Reshaping a minibinder for a DUF4258 protein

The target, a DUF4258 domain-containing protein from Pseudomonadota: MNDANMQRIIRELAQKSENVFFEPHAKKRMRQRNITPTQVYACLRKGVIDEPAHENIRGNWKCTLRHQHAGDLVRLTAVIEKDENGDWIAVVTVF

The starting binder, 89 residues long: NEEEKEEELKEIEEAWSEIKKELEELLKEIKEKGPKELLSEYYKRFREIRKEFGEYVDEALQFPELYNLWDEIFDLKYFIIQALKKLAQ

Co-folded model of the target and the binder:
Amino acid sequence: MNDANMQRIIRELAQKSENVFFEPHAKKRMRQRNITPTQVYACLRKGVIDEPAHENIRGNWKCTLRHQHAGDLVRLTAVIEKDENGDWIAVVTVF
Amino acid sequence: NEEEKEEELKEIEEAWSEIKKELEELLKEIKEKGPKELLSEYYKRFREIRKEFGEYVDEALQFPELYNLWDEIFDLKYFIIQALKKLAQ
């Protein structure tokens, strides 16, 4: 999977909020850094690849996205996960 | 106007409070009695609840008052995912 394809898939999945999940670490970092859910959804929907897509040890595709929203730069790490009904996004961390 | 925003906030808060309760009940059922034979039904219920939650998200994002409830709901979603993965093993 290339960067453009992963970015497109993440944007398509993020249009439906039911496809977005947050790991506890990501929510902890959001509180620590005063990053709002609005900024994270904007980054998923409009962001660009910041660190190249790669397969992790479990075989899931992972990347880092960035987006400037209302003057604030938000970066996040996302993994595409799979269950029996399709793919979904796990937000692993934000910074 | 402010009156319309207050009505919208109250509507979302009520809907998400019910969604939180549904997620709590689902998590409890999976952990206490979760027979593997019901796994497909648990996934279906979980997906239906997530869809209801997601229908309000774009409107809800304008209300910082909902951030704690959003956070609690996402904790429950994560715990349900972990419980379902364990049951599926």

The binder's second and third helices cover a site built around the target's Phe21, Phe22, Pro37 and Tyr41, bordered by charged residues such as Lys27 and Arg45. Every structure and binding change here is computed, and none is measured. Each step makes substitutions in the baseline, the best binder so far.

Is a variant with lysine in place of Glu18, tryptophan in place of Tyr78 and asparagine in place of Ile81 predicted to bind better or worse than the starting baseline?

Result: Better, by prediction, and it becomes the baseline. Trp78 lies against target Glu23 and Pro24 as tyrosine did, Asn81 still meets target Phe21, and binder position 18 has no steady contact. The broader ring may help, but the contacts don't explain the gain.

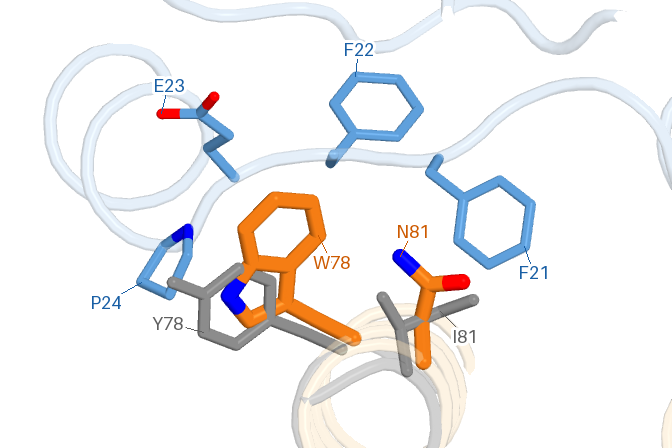
Trp78 and Asn81 near target Phe21, Glu23 and Pro24, with old side chains gray, new ones orange and target residues blue. Here and below, any dashes link polar atoms that lie close in one sampled model; the text counts only contacts that most of the models share.

Would phenylalanine in place of Arg50 and isoleucine in place of Asn81 be expected to raise or lower binding?

Result: Lower it sharply, the prediction says. Ile81 adds contact with target Trp88, but Phe50 loses arginine's packing on target Phe21 and cannot donate its hydrogen bond to the target's Glu18 backbone, a plausible cause.

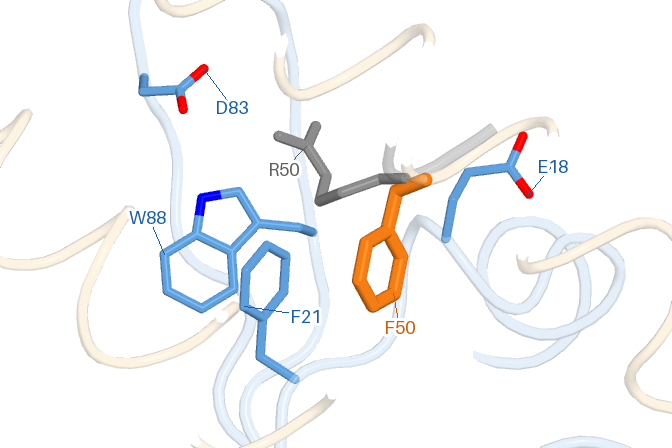
Phe50 in place of arginine, near target Glu18 and Phe21.

How does a variant with valine in place of Phe53 and serine in place of Phe74 compare?

Result: It is predicted to bind far more tightly, and both substitutions carry forward. Position 53 has no steady contact. Ser74 gives up packing on target Phe21 and Phe22 but hydrogen-bonds to target Lys27. Meanwhile the binder's Trp78 reaches target Phe21 and Trp88, and its Trp70 hydrogen-bonds to target Tyr41. The smaller residue may let both tryptophans settle in.

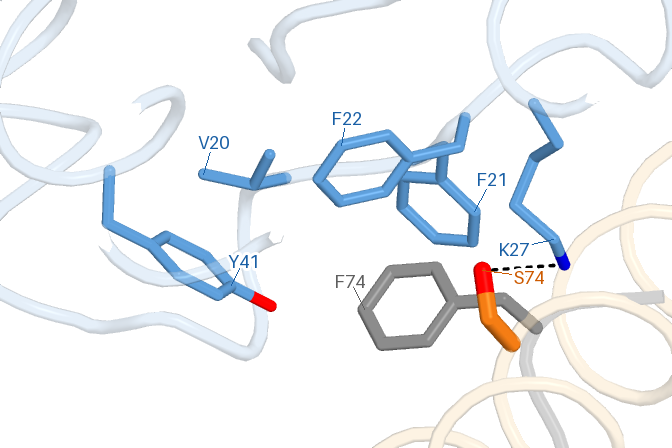
Ser74 in place of phenylalanine, near target Phe21, Phe22 and Lys27.

With isoleucine in place of Trp70 and tyrosine in place of Ser74, is the binder expected to hold on any differently?

Result: Yes, its predicted hold is much weaker. Trp70 touched target Phe22, Lys27, Met30, Pro37 and Tyr41; isoleucine has no steady partner. Tyr74 reaches target Phe22 and Tyr41 but leaves Lys27, apparently a poor exchange.

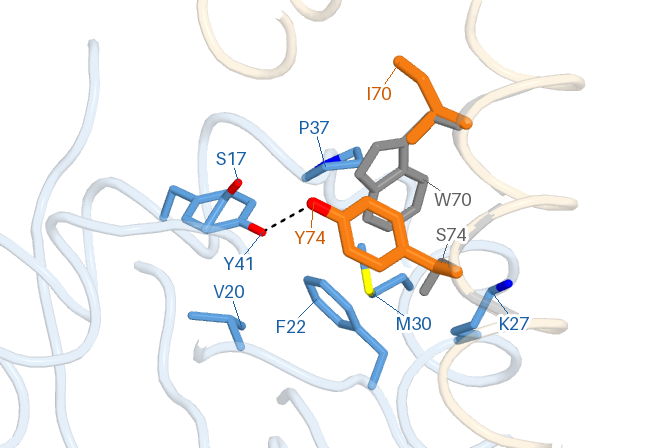
Ile70 and Tyr74 near target Phe22, Lys27 and Tyr41.

Is predicted binding stronger or weaker with histidine in place of Tyr43 and glutamine in place of Asp75?

Result: Neither; the prediction is about the same. His43 stays against target Glu84 and hydrogen-bonds to target Asn85. Gln75 forfeits a salt bridge to target Lys27, perhaps offset by a new one between binder Asp71 and target Arg31.

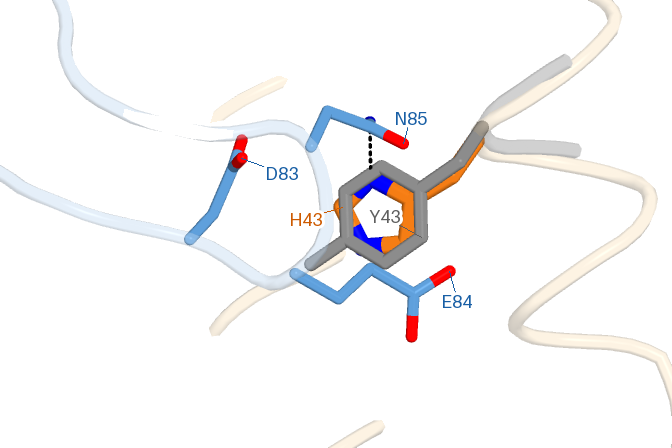
His43 in place of tyrosine, near target Glu84 and Asn85.

Are isoleucine in place of Asp71 and lysine in place of Ser74 expected to strengthen or weaken binding?

Result: Weaken it greatly, by prediction. No reliable bound arrangement emerges, so the new contacts are unknown. Both original residues engaged target Lys27, and removing an acid while adding a positive charge beside that lysine is probably unfavorable.

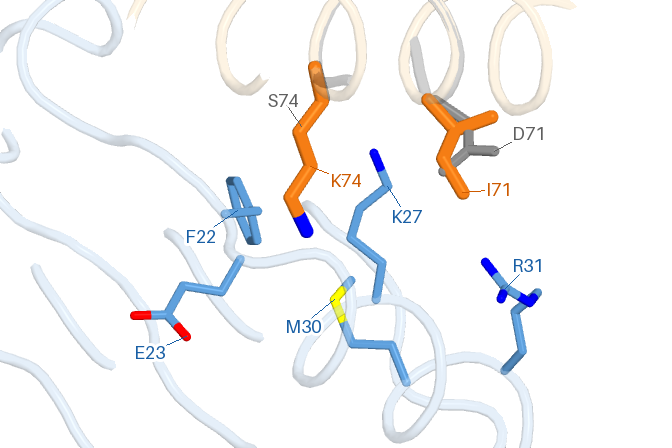
Ile71 and Lys74, laid onto the baseline's pose, near target Lys27 and Arg31.

How does the binder fare with aspartate in place of Tyr43 and phenylalanine in place of Arg47?

Result: It is expected to bind much as the baseline does. Asp43 trades packing on target Glu84 and Asn85 for a like charge near Glu84, while Phe47 rests on Asn85, which arginine only grazed. The effects may cancel, or this loop may matter little.

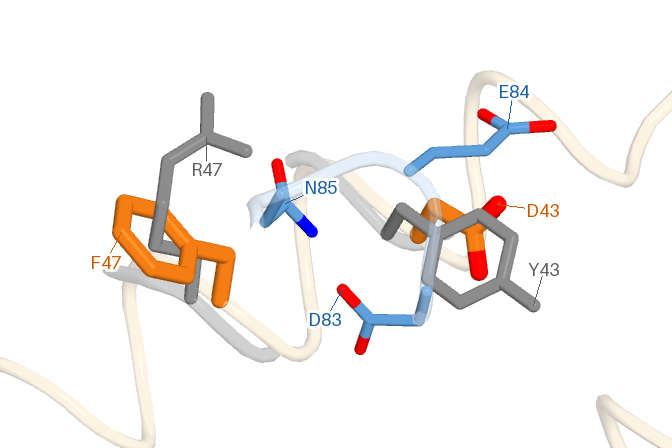
Asp43 and Phe47 near target Glu84 and Asn85.

Does the modelled hold change with histidine in place of Lys51 and lysine in place of Trp78?

Result: Yes, predicted binding falls steeply, and the complex cannot be modelled with confidence. Lys51 touched only target Glu18, whereas Trp78 spanned target Phe21, Glu23, Pro24 and Trp88. Losing that broad ring is the likelier cause.

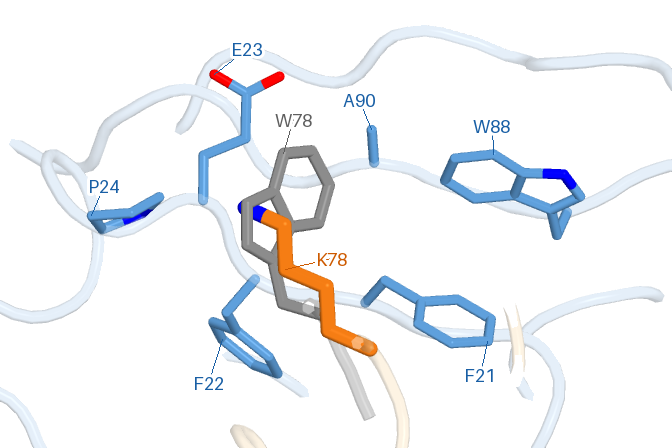
Lys78 in place of tryptophan, near target Phe21, Pro24 and Trp88.

Is a variant with phenylalanine in place of Gly54 and tyrosine in place of Leu61 predicted to bind better or worse than the baseline?

Result: Far worse, as computed. Phe54 gains contact with target Ser17, while Tyr61 keeps target Pro37 but exchanges Tyr41 for Thr38. Two added rings may hinder a close fit, though the contacts leave the size of the drop unexplained.

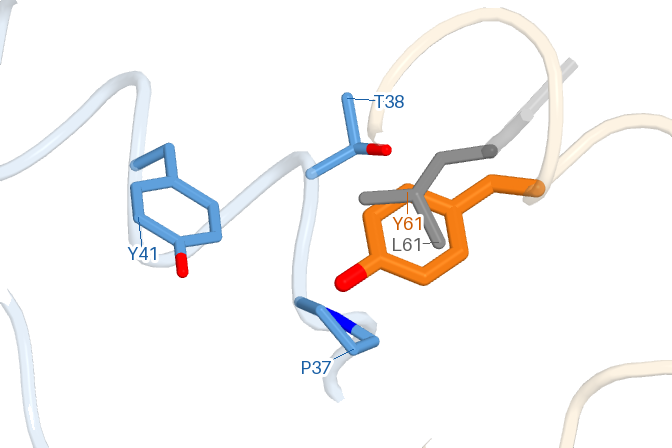
Tyr61 in place of leucine, near target Pro37, Thr38 and Tyr41.

Would glutamate in place of Lys31, lysine in place of Ser40 and arginine in place of Lys85 be expected to raise or lower binding?

Result: Neither; it is predicted to stay about level. Binder Glu31 and Lys40 have no steady contacts. Arg85 forms a salt bridge with target Glu81 but also approaches target Arg58, so attraction and repulsion may balance.

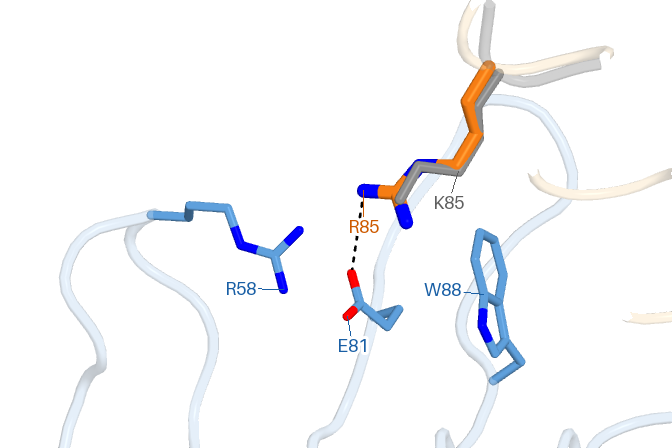
Arg85 in place of lysine, near target Arg58 and Glu81.

How is a variant with phenylalanine in place of Tyr43 and isoleucine in place of Leu61 expected to bind?

Result: About like the baseline, by prediction. Phe43 adds target Asp83 to tyrosine's contacts, and Ile61 adds target Thr38 while keeping Pro37 and Tyr41. Both substitutions are conservative and seem to do the same jobs.

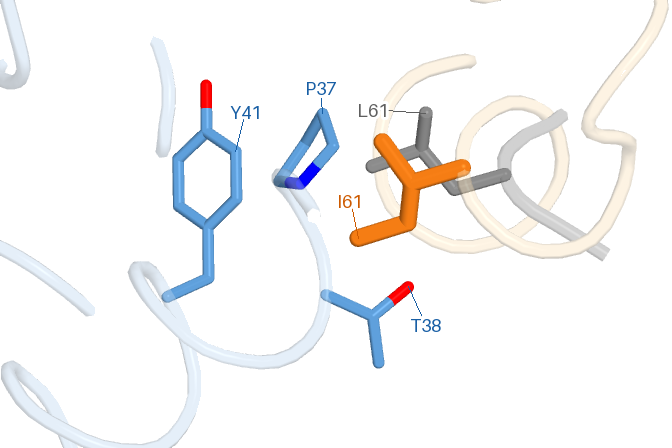
Ile61 in place of leucine, near target Pro37, Thr38 and Tyr41.

With asparagine in place of Asp58 and arginine in place of Lys85, is the computed grip any different?

Result: Not really, in the model. The binder's salt bridge to target Arg45 becomes a hydrogen bond, while Arg85 pairs with target Glu81 and lies against Trp88. Exposed charge pairs compete with water, which may limit their value.

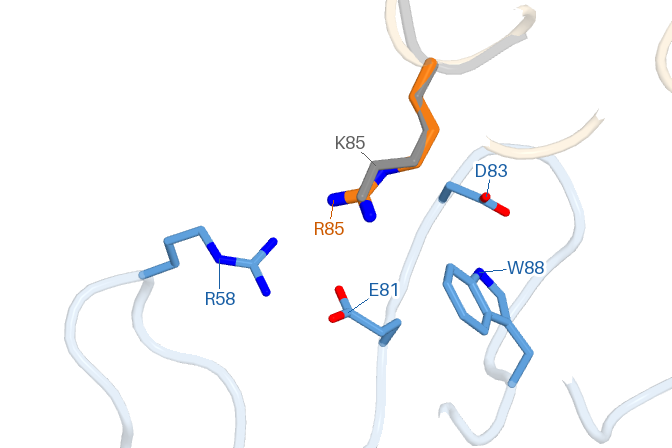
Arg85 in place of lysine, near target Glu81 and Trp88.

Is the binder predicted to do better or worse with valine in place of Ser40, arginine in place of Tyr67 and aspartate in place of Asn81?

Result: Worse, by prediction. Val40 has no steady contact. Arg67 puts a positive charge near target Arg31, and Asp81 puts a negative one near target Asp83 while leaving Phe21. Either repulsion could contribute, as could the lost salt bridge from binder Asp71 to target Lys27.

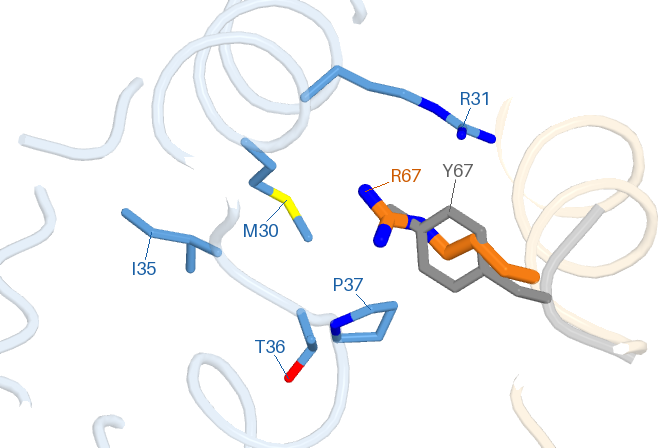
Arg67 in place of tyrosine, near target Arg31 and Pro37.

Are arginine in place of Lys51 and methionine in place of Lys85 predicted to raise or lower binding?

Result: Neither is expected. Arg51 leans on target Glu18 as lysine did, and Met85 settles against target Trp88, which lysine only brushed. Binder position 85 appears not to need its charge.

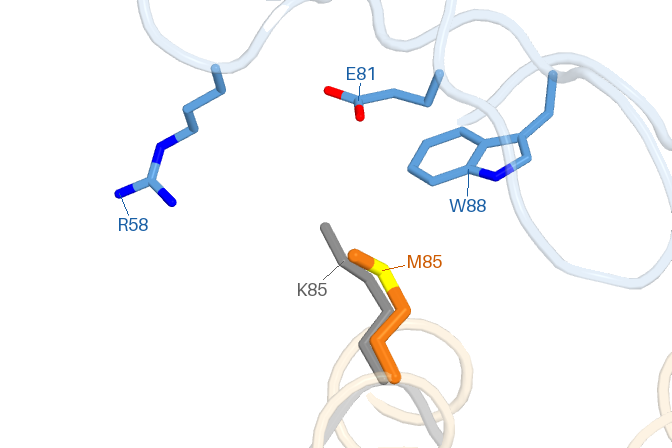
Met85 in place of lysine, near target Glu81 and Trp88.

How does modelled binding compare with isoleucine in place of Leu61 and aspartate in place of Ser74?

Result: It is predicted to be weaker. Ile61 again adds target Thr38, and its earlier tolerance points suspicion at Asp74. The aspartate gains a salt bridge with target Lys27, but it also presses on Phe22, where a charge may be costly, and binder Trp70 loses its hydrogen bond to target Tyr41.

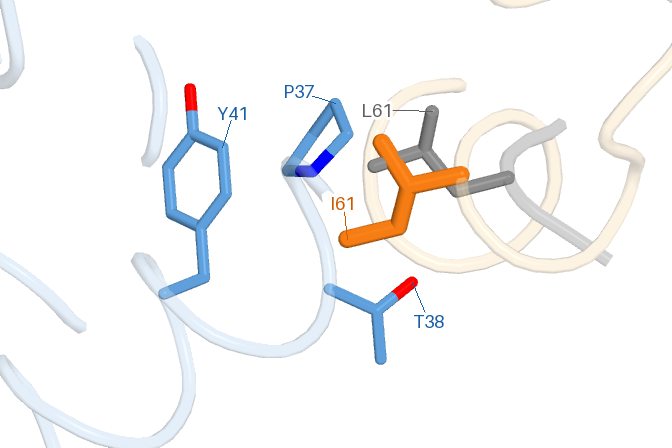
Ile61 in place of leucine, near target Pro37, Thr38 and Tyr41.

Does leucine in place of Gly54, with valine in place of Asp71, change the predicted hold?

Result: Yes, the modelled hold weakens greatly. Leu54 packs against target Ser17, but Val71 loses the salt bridge and hydrogen bond to target Lys27, and binder Trp70 again loses its bond to target Tyr41. Either substitution could be responsible.

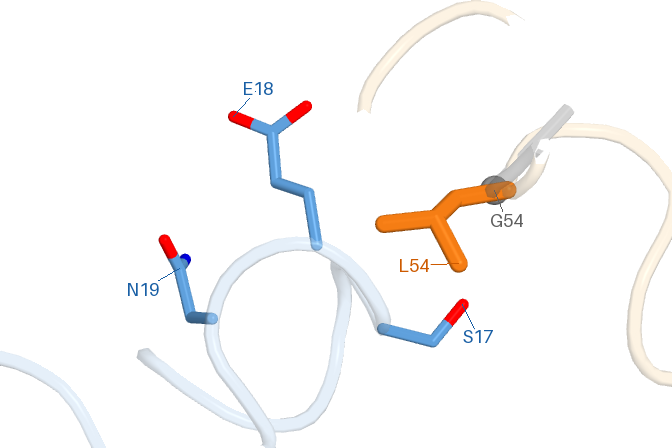
Leu54 in place of glycine, near target Ser17 and Glu18.

Is a variant with arginine in place of Glu8 and isoleucine in place of Asn81 expected to bind better or worse?

Result: Better, by prediction, and this becomes the baseline. Position 8 has no steady contact. Ile81 keeps target Phe21 and Trp88 and adds Asn85, and a nonpolar side chain plausibly suits those rings. This hints that Phe50 caused the earlier drop involving Ile81, though that baseline differed.

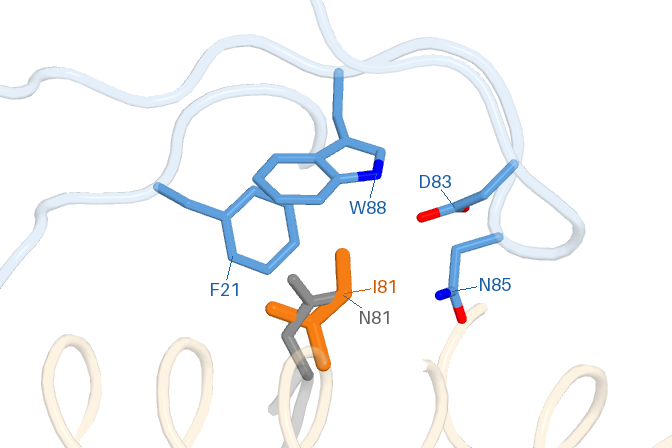
Ile81 in place of asparagine, near target Phe21, Asn85 and Trp88.

Would leucine in place of Lys51, isoleucine in place of Leu61 and methionine in place of Tyr67 be expected to raise or lower binding?

Result: Neither, as computed. Leu51 keeps target Glu18, Ile61 adds target Thr38, and Met67 reaches target Pro37, where tyrosine had no steady contact in this baseline. The extra packing may be offset by binder Trp70 losing its hydrogen bond.

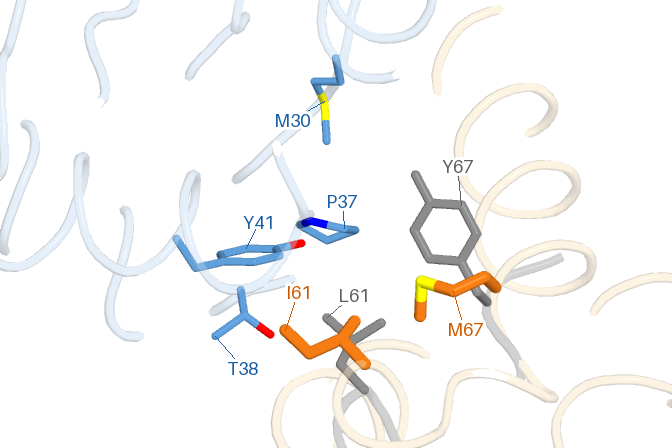
Ile61 and Met67 near target Pro37, Thr38 and Tyr41.

How does a variant with glutamine in place of Gly54 and arginine in place of Lys77 compare?

Result: Its predicted binding is about the same. Gln54 hydrogen-bonds to target Ser17 and Glu18, and Arg77 adds a bond to the target's Glu18 backbone while keeping lysine's bond to Val20. These may merely replace bonds to water. Position 54 evidently can hold more than glycine.

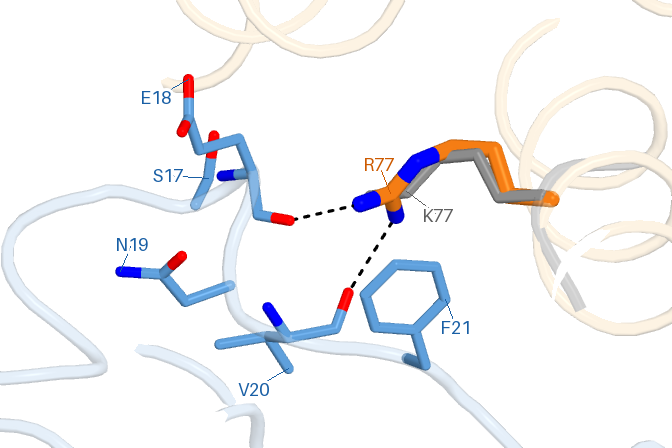
Arg77 in place of lysine, near target Glu18, Val20 and Phe21.

The best design overall is predicted to bind far better than the start. It carries Arg8, Lys18, Val53, Ser74 and Trp78, with the original Ile81 restored: NEEEKEERLKEIEEAWSKIKKELEELLKEIKEKGPKELLSEYYKRFREIRKEVGEYVDEALQFPELYNLWDEISDLKWFIIQALKKLAQ

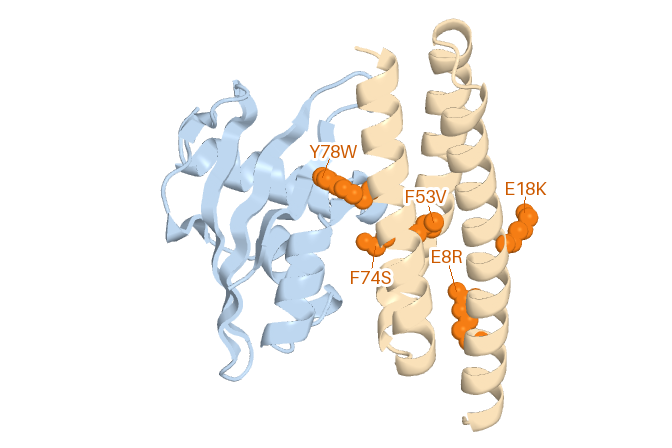
The final complex, with the target pale blue, the binder pale orange and side chains that differ from the start as orange spheres.

What does this target want? Substitutions come in groups, so individual roles are inferred, but the predictions favor two tryptophans with a small, neutral serine at position 74 between them. Binder Trp70 covers target Phe22 and Pro37, while Trp78, beside nonpolar Ile81, covers target Phe21 and Trp88. They also favor keeping Asp71 facing target Lys27, Arg50 and Lys77 bonding to the target's backbone, and leucine or isoleucine at 61 against target Pro37 and Tyr41. Binder positions 43, 51 and 85 appear tolerant of change.

The predictions argue against replacing either tryptophan or Arg50, against rings or charges at binder position 74, against hydrophobic residues at 54 or 71, and against like charges near target Arg31 and Asp83. Extra contacts around the rim generally bring little predicted gain.